Researcher: The target is a RAMA domain-containing protein from Streptomycetaceae: MTVDDVTHTQITLLARAWDVTPGEAVRRLVDHFQHPSPAAAPSAPASNRVAVHAIYDGVHIPGLYDPATQALTITEGPAAGTYRTPSGAASAVLQALKPHVKPNRNGWGFWALDDSGELLQTLRRR

The starting design is a 64-residue minibinder: SNFKISKKEFQELNNKLQDRFGEKADRVLSKIVKDKKEYKRRMDEALDKFSDFLFELYKKIVED

How does it sit?

Modeller: Every structure and binding outcome here is computed from a modelled interface, not measured. On the binder's first helix, K7 meets target S116, G117 and E118, while N15, Q18 and D19 gather around target R105. On the second, L47 rests against target N104 and R105, D48 pairs with target R124 and R126, D52 also pairs with R126, and F55 and Y58 cover target L119. This design is the first parent, meaning the best so far, on which each step builds.

Researcher: Is binding lost with E to Y at binder position 12?

Modeller: No, it is predicted to be preserved. Neither side chain makes a lasting target contact from this first-helix position. The parent stays.

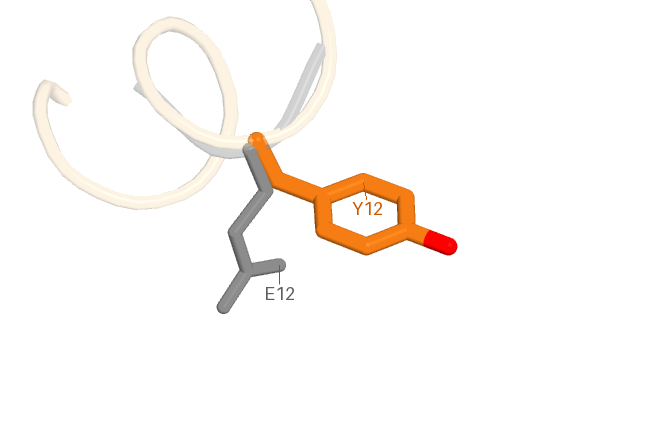
E to Y at position 12, with the old side chain gray and the new one orange; target residues, blue in close-ups, are too distant to appear. Each close-up shows one of several predicted models, with close polar atoms joined by dashes; the description keeps to bonds found in a majority of the models.

Researcher: Do D to I at position 48 and D to Q at 52 give better affinity than the parent has?

Modeller: No, far poorer predicted affinity. The aspartates form salt bridges with the target's arginines and hydrogen bonds with its N106 and Q121. The variant cannot be placed reliably, so blaming the lost negative charges is an inference.

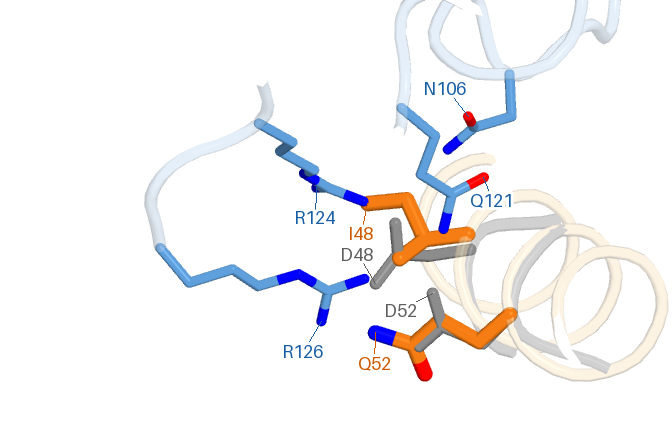
D to I at 48 and D to Q at 52, overlaid on the parent's pose beside target N106, Q121, R124 and R126.

Researcher: Does Q to E at position 18, with F to E at 55, enhance binding?

Modeller: No, it greatly reduces predicted binding, and no dependable pose emerges. Binder Q18 lies against target R105, and F55 against target L119, Q121 and T122. Replacing that ring with a charge is plausibly costly, but either mutation could be responsible.

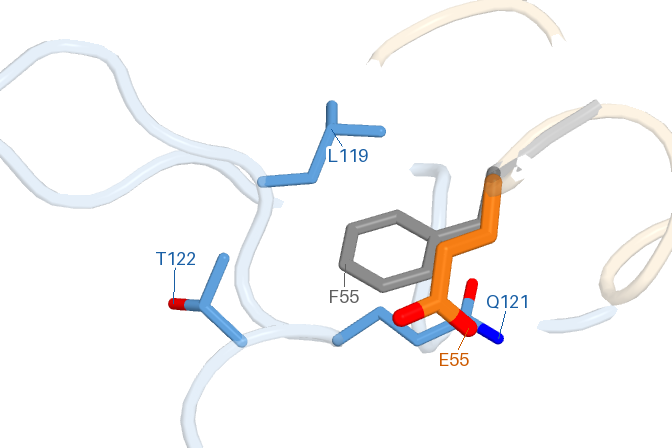
F to E at 55, overlaid on the parent's pose beside target L119, Q121 and T122.

Researcher: Does L to N at position 47, with F to Y at 53, retain, exceed or fall short of the parent's binding?

Modeller: It falls far short in the prediction. Binder position 53 has no stable contact either way. N47 trades leucine's packing for a hydrogen bond to the backbone of target N104. Binder K8 and D44 gain contacts, but D48 loses both salt bridges and N15 its bond to target R105.

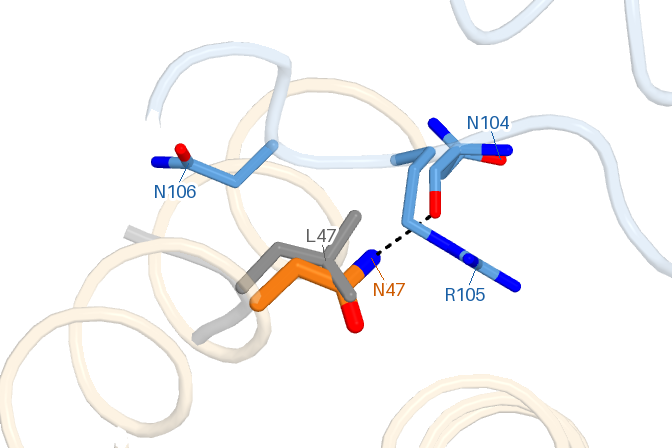
L to N at 47, with target N104, R105 and N106.

Researcher: Is L to N at position 47 bad news on its own?

Modeller: Yes, very bad for predicted binding, even without the mutation at 53. The backbone bond forms again, while binder N15 loses its bond to target R105 and D48 its bridge to target R126. Leucine's nonpolar bulk seems to support the polar contacts around it.

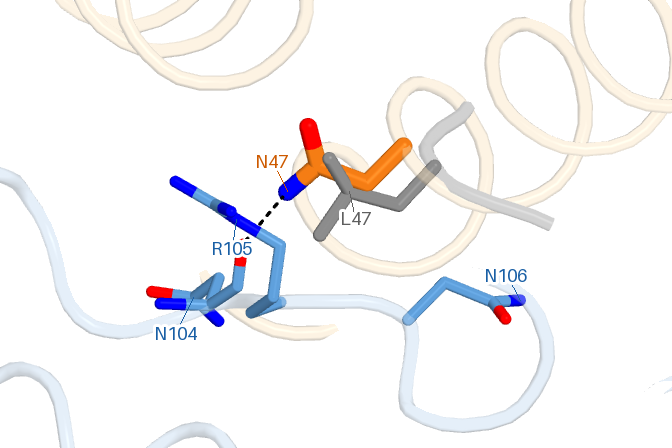
L to N at 47 alone, with target N104, R105 and N106.

Researcher: Is binding lost with Q to R at position 11?

Modeller: No, predicted binding improves. On the first helix, glutamine only grazes the target. Arginine hydrogen-bonds to target H53 and lies against H53, A112 and L119, so its longer reach probably fills an underused space. This becomes the parent.

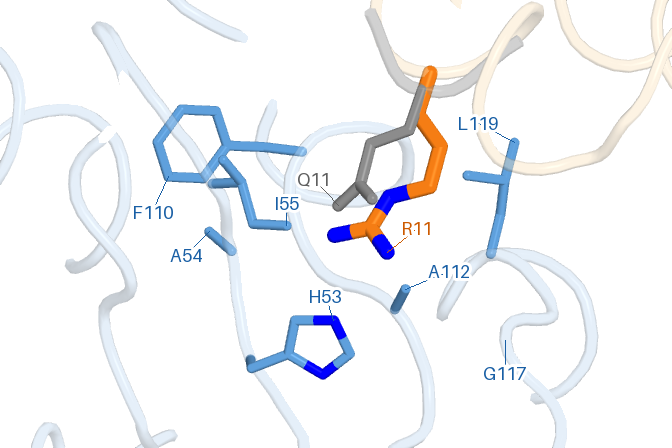
Q to R at 11, with target residues including H53, A112 and L119.

Researcher: On this parent, does L to N at position 47 give better affinity?

Modeller: No, poorer predicted affinity. Asparagine now bonds to both backbone and side chain of target N104, but leucine's packing goes, as do binder Y39's bond to N104 and F10's contact with target L119. Hydrogen bonds again appear a poor substitute for packing here.

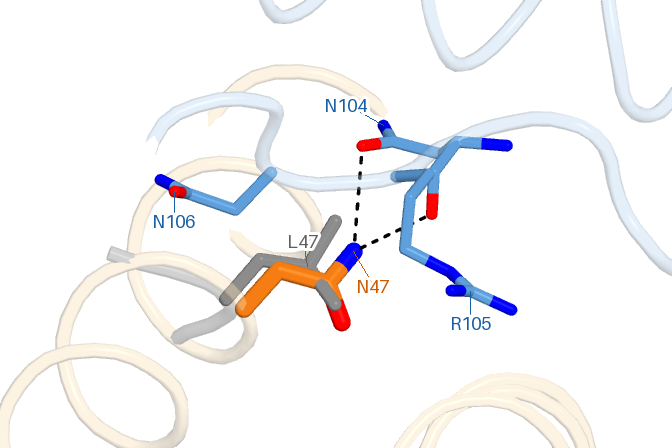
L to N at 47, beside target N104, R105 and N106.

Researcher: Does F to L at position 10, with Q to E at 18, enhance binding?

Modeller: No, predicted binding drops sharply. In the parent, these first-helix residues touch target L119 and R105 respectively. Glutamate might seem a natural partner for arginine, but without a trustworthy pose, contacts cannot explain the drop or assign blame.

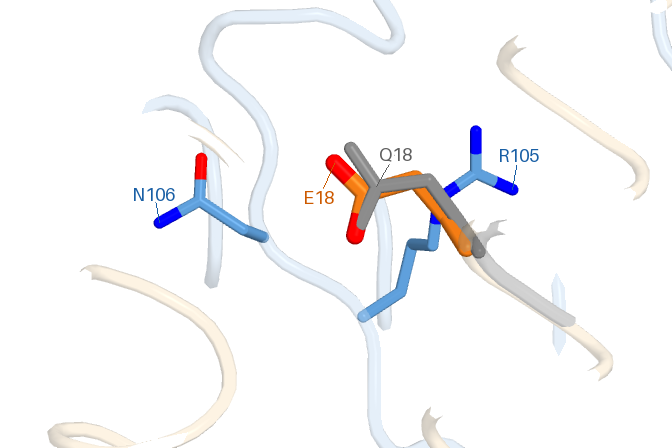
Q to E at 18, overlaid on the parent's pose beside target R105 and N106.

Researcher: Does K to Y at position 7, with D to E at 52, retain, exceed or fall short of the parent's binding?

Modeller: It is predicted to fall far short. Tyrosine still touches target G117 but lacks lysine's salt bridge to E118 and bond to the S116 backbone. Binder E52 keeps the bridge to target R126 but loses the bond to Q121. The binder also shifts, and its Y58 loses its contacts, so the damage may be spread out.

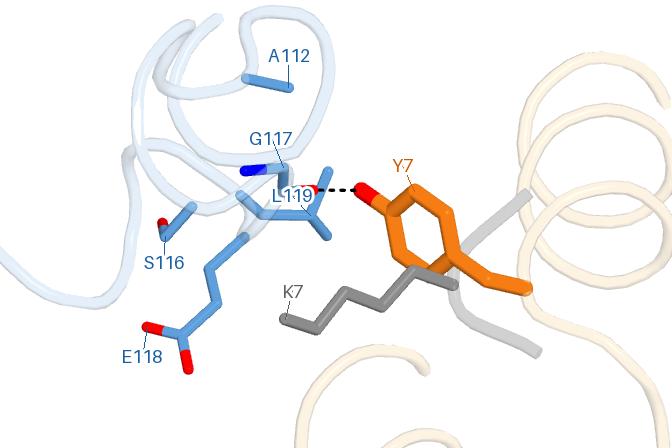
K to Y at 7, with target residues including S116, G117 and E118.

Researcher: Is K to R at position 24, with S to N at 51, bad news?

Modeller: No, it is good news for predicted binding, and both carry forward in the new parent. Position 24 makes no lasting contact either way. On the second helix, N51 keeps serine's bonds to target N106 and Q121 and adds one to the G109 backbone. Binder D52 gains a bridge to target R124, though F10 and R11 lose some packing. The longer amide is the likelier cause, but it is not tested alone.

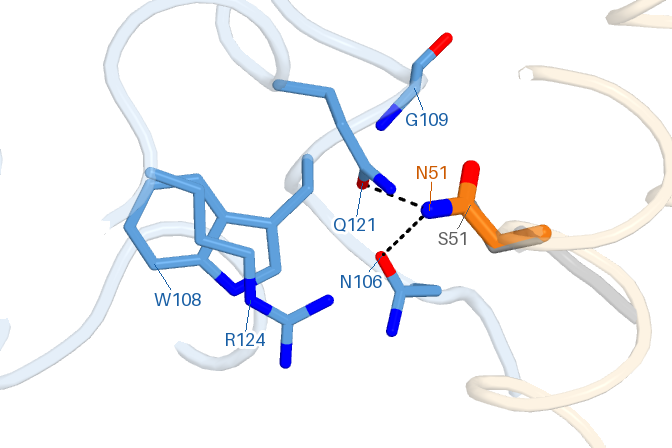
S to N at 51, with target residues including N106, G109 and Q121.

Researcher: Is binding lost with Q to Y at position 18?

Modeller: Yes, predicted binding declines steeply. Tyrosine touches target N106 as well as R105, but binder N15 loses its bond to R105, D19 its packing against target Y56, and Y39 its bond to target N104. The ring may crowd this polar network.

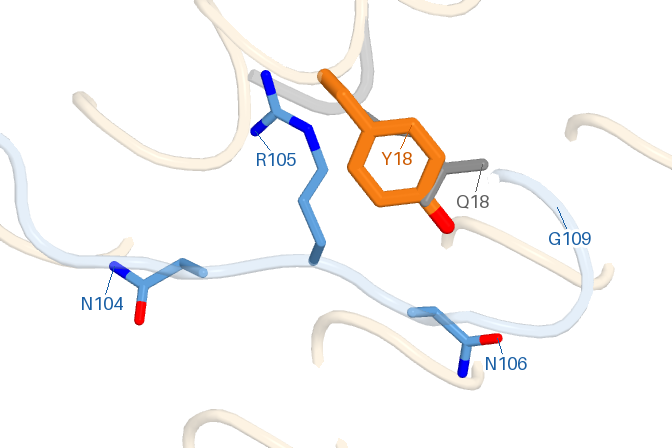
Q to Y at 18, with target N104, R105, N106 and G109.

Researcher: Do K to N at position 7 and Y to M at 58 give better affinity?

Modeller: No, about equal predicted affinity, so the parent stays. N7 replaces lysine's contacts with a bond to the backbone of target G117, while M58 gives up tyrosine's hold on target E118 and L119. Those contacts look dispensable, unless the mutations offset each other.

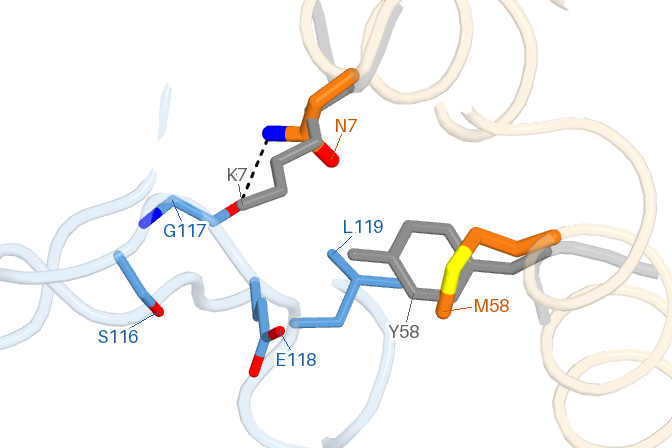
K to N at 7 and Y to M at 58, with target S116, G117, E118 and L119.

Researcher: Does D to I at position 48, with Y to N at 58, enhance binding?

Modeller: No, it greatly reduces modelled binding. Isoleucine touches target N106 and R124 but cannot make aspartate's hydrogen bond or salt bridges, and binder Y39, N51 and D52 lose polar contacts too. N58 only brushes target L119. Since the previous step tolerates losing Y58, suspicion falls mainly on position 48.

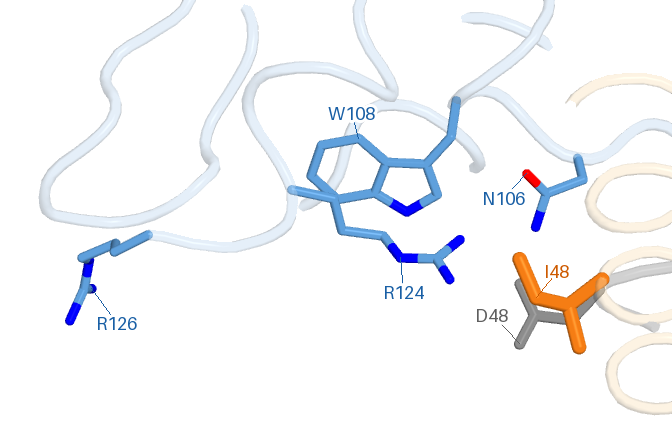
D to I at 48, with target N106, W108, R124 and R126.

Researcher: Does K to E at position 8, with N to S at 51, retain, exceed or fall short of the parent's binding?

Modeller: It falls short, as computed. Neither residue at 8 holds a target contact, while serine keeps target N106 but loses Q121 and the G109 backbone. That supports asparagine at 51, although the charge reversal at 8 could contribute.

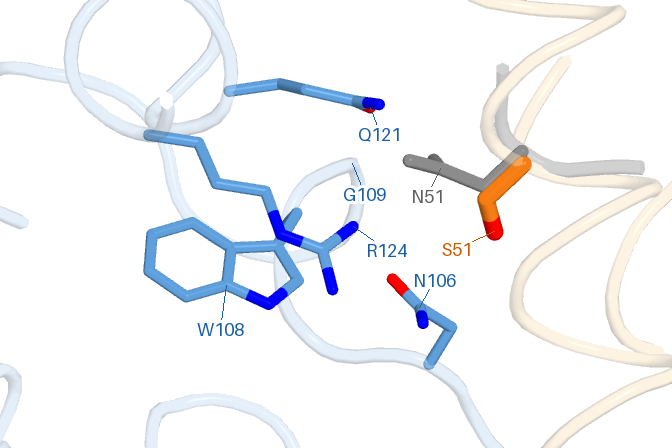
N to S at 51, with target residues including N106, G109 and Q121.

Researcher: Is N to Q at position 15 bad news?

Modeller: Neither good nor bad for predicted binding. Glutamine keeps the bonds to target R105 and the I55 backbone, and adds a backbone bond and packing with target F110. Meanwhile binder R11 swaps target H53 and A112 for G117 and L119. The changes may cancel, and the parent stays.

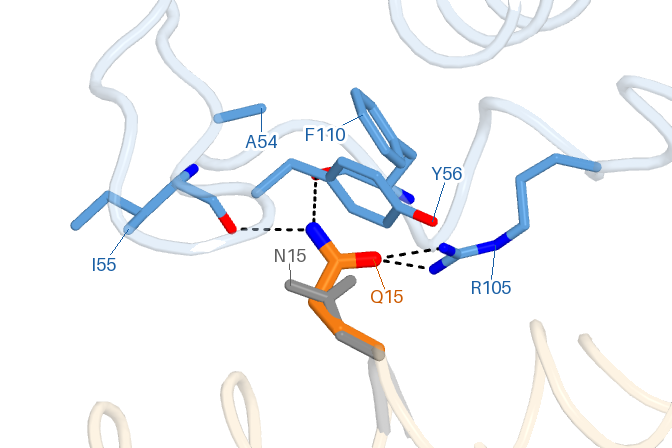
N to Q at 15, with the parent overlaid on the new pose beside target residues including I55, R105 and F110.

Researcher: Is binding lost with L to V at position 47 and D to S at 48?

Modeller: Yes, predicted binding declines heavily. Valine reaches target N104 but no longer R105, and serine only skims target N106, with no salt bridges. Shorter reach and lost charge could both matter.

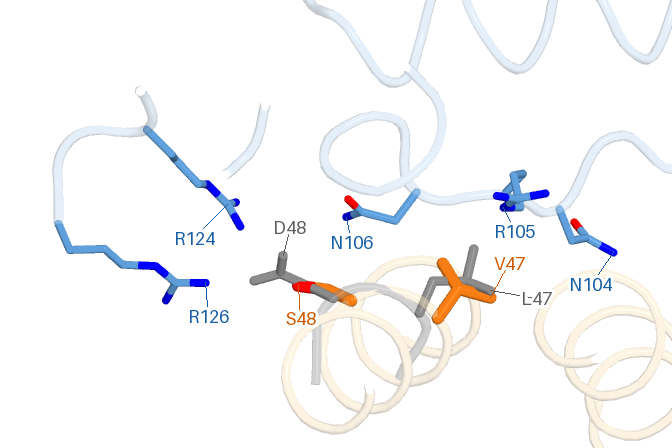
L to V at 47 and D to S at 48, with target N104, R105, N106, R124 and R126.

Researcher: Which design is best overall?

Modeller: The one carrying Q to R at 11, K to R at 24 and S to N at 51: SNFKISKKEFRELNNKLQDRFGERADRVLSKIVKDKKEYKRRMDEALDKFNDFLFELYKKIVED

Its predicted binding is far better than the starting design's, and its interface is modelled with confidence.

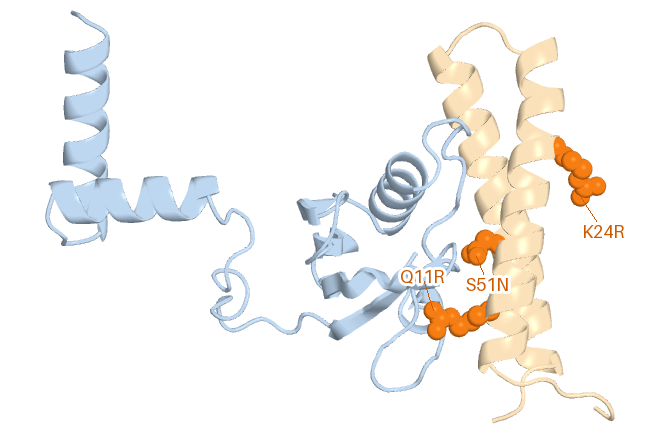
The final complex, with the target pale blue, the binder pale orange and the mutated side chains as orange spheres.

Researcher: What does this target want from a binder?

Modeller: The predictions favor leucine at 47 against target N104 and R105, and arginine at 11 reaching target H53. On evidence from paired mutations, they also favor aspartates at 48 and 52 facing target R124 and R126, asparagine at 51 reaching the target's G109 backbone, and phenylalanine at 55 over target L119. Beside target R105, glutamine suits position 18 and either amide suits 15. Position 12, and 7 and 58 together, tolerate some change.

They disfavor asparagine at 47, a bulky ring at 18 and, less certainly, removing the acidic charges or putting one at 55. Here, a new contact tends not to pay when neighbouring ones are lost with it.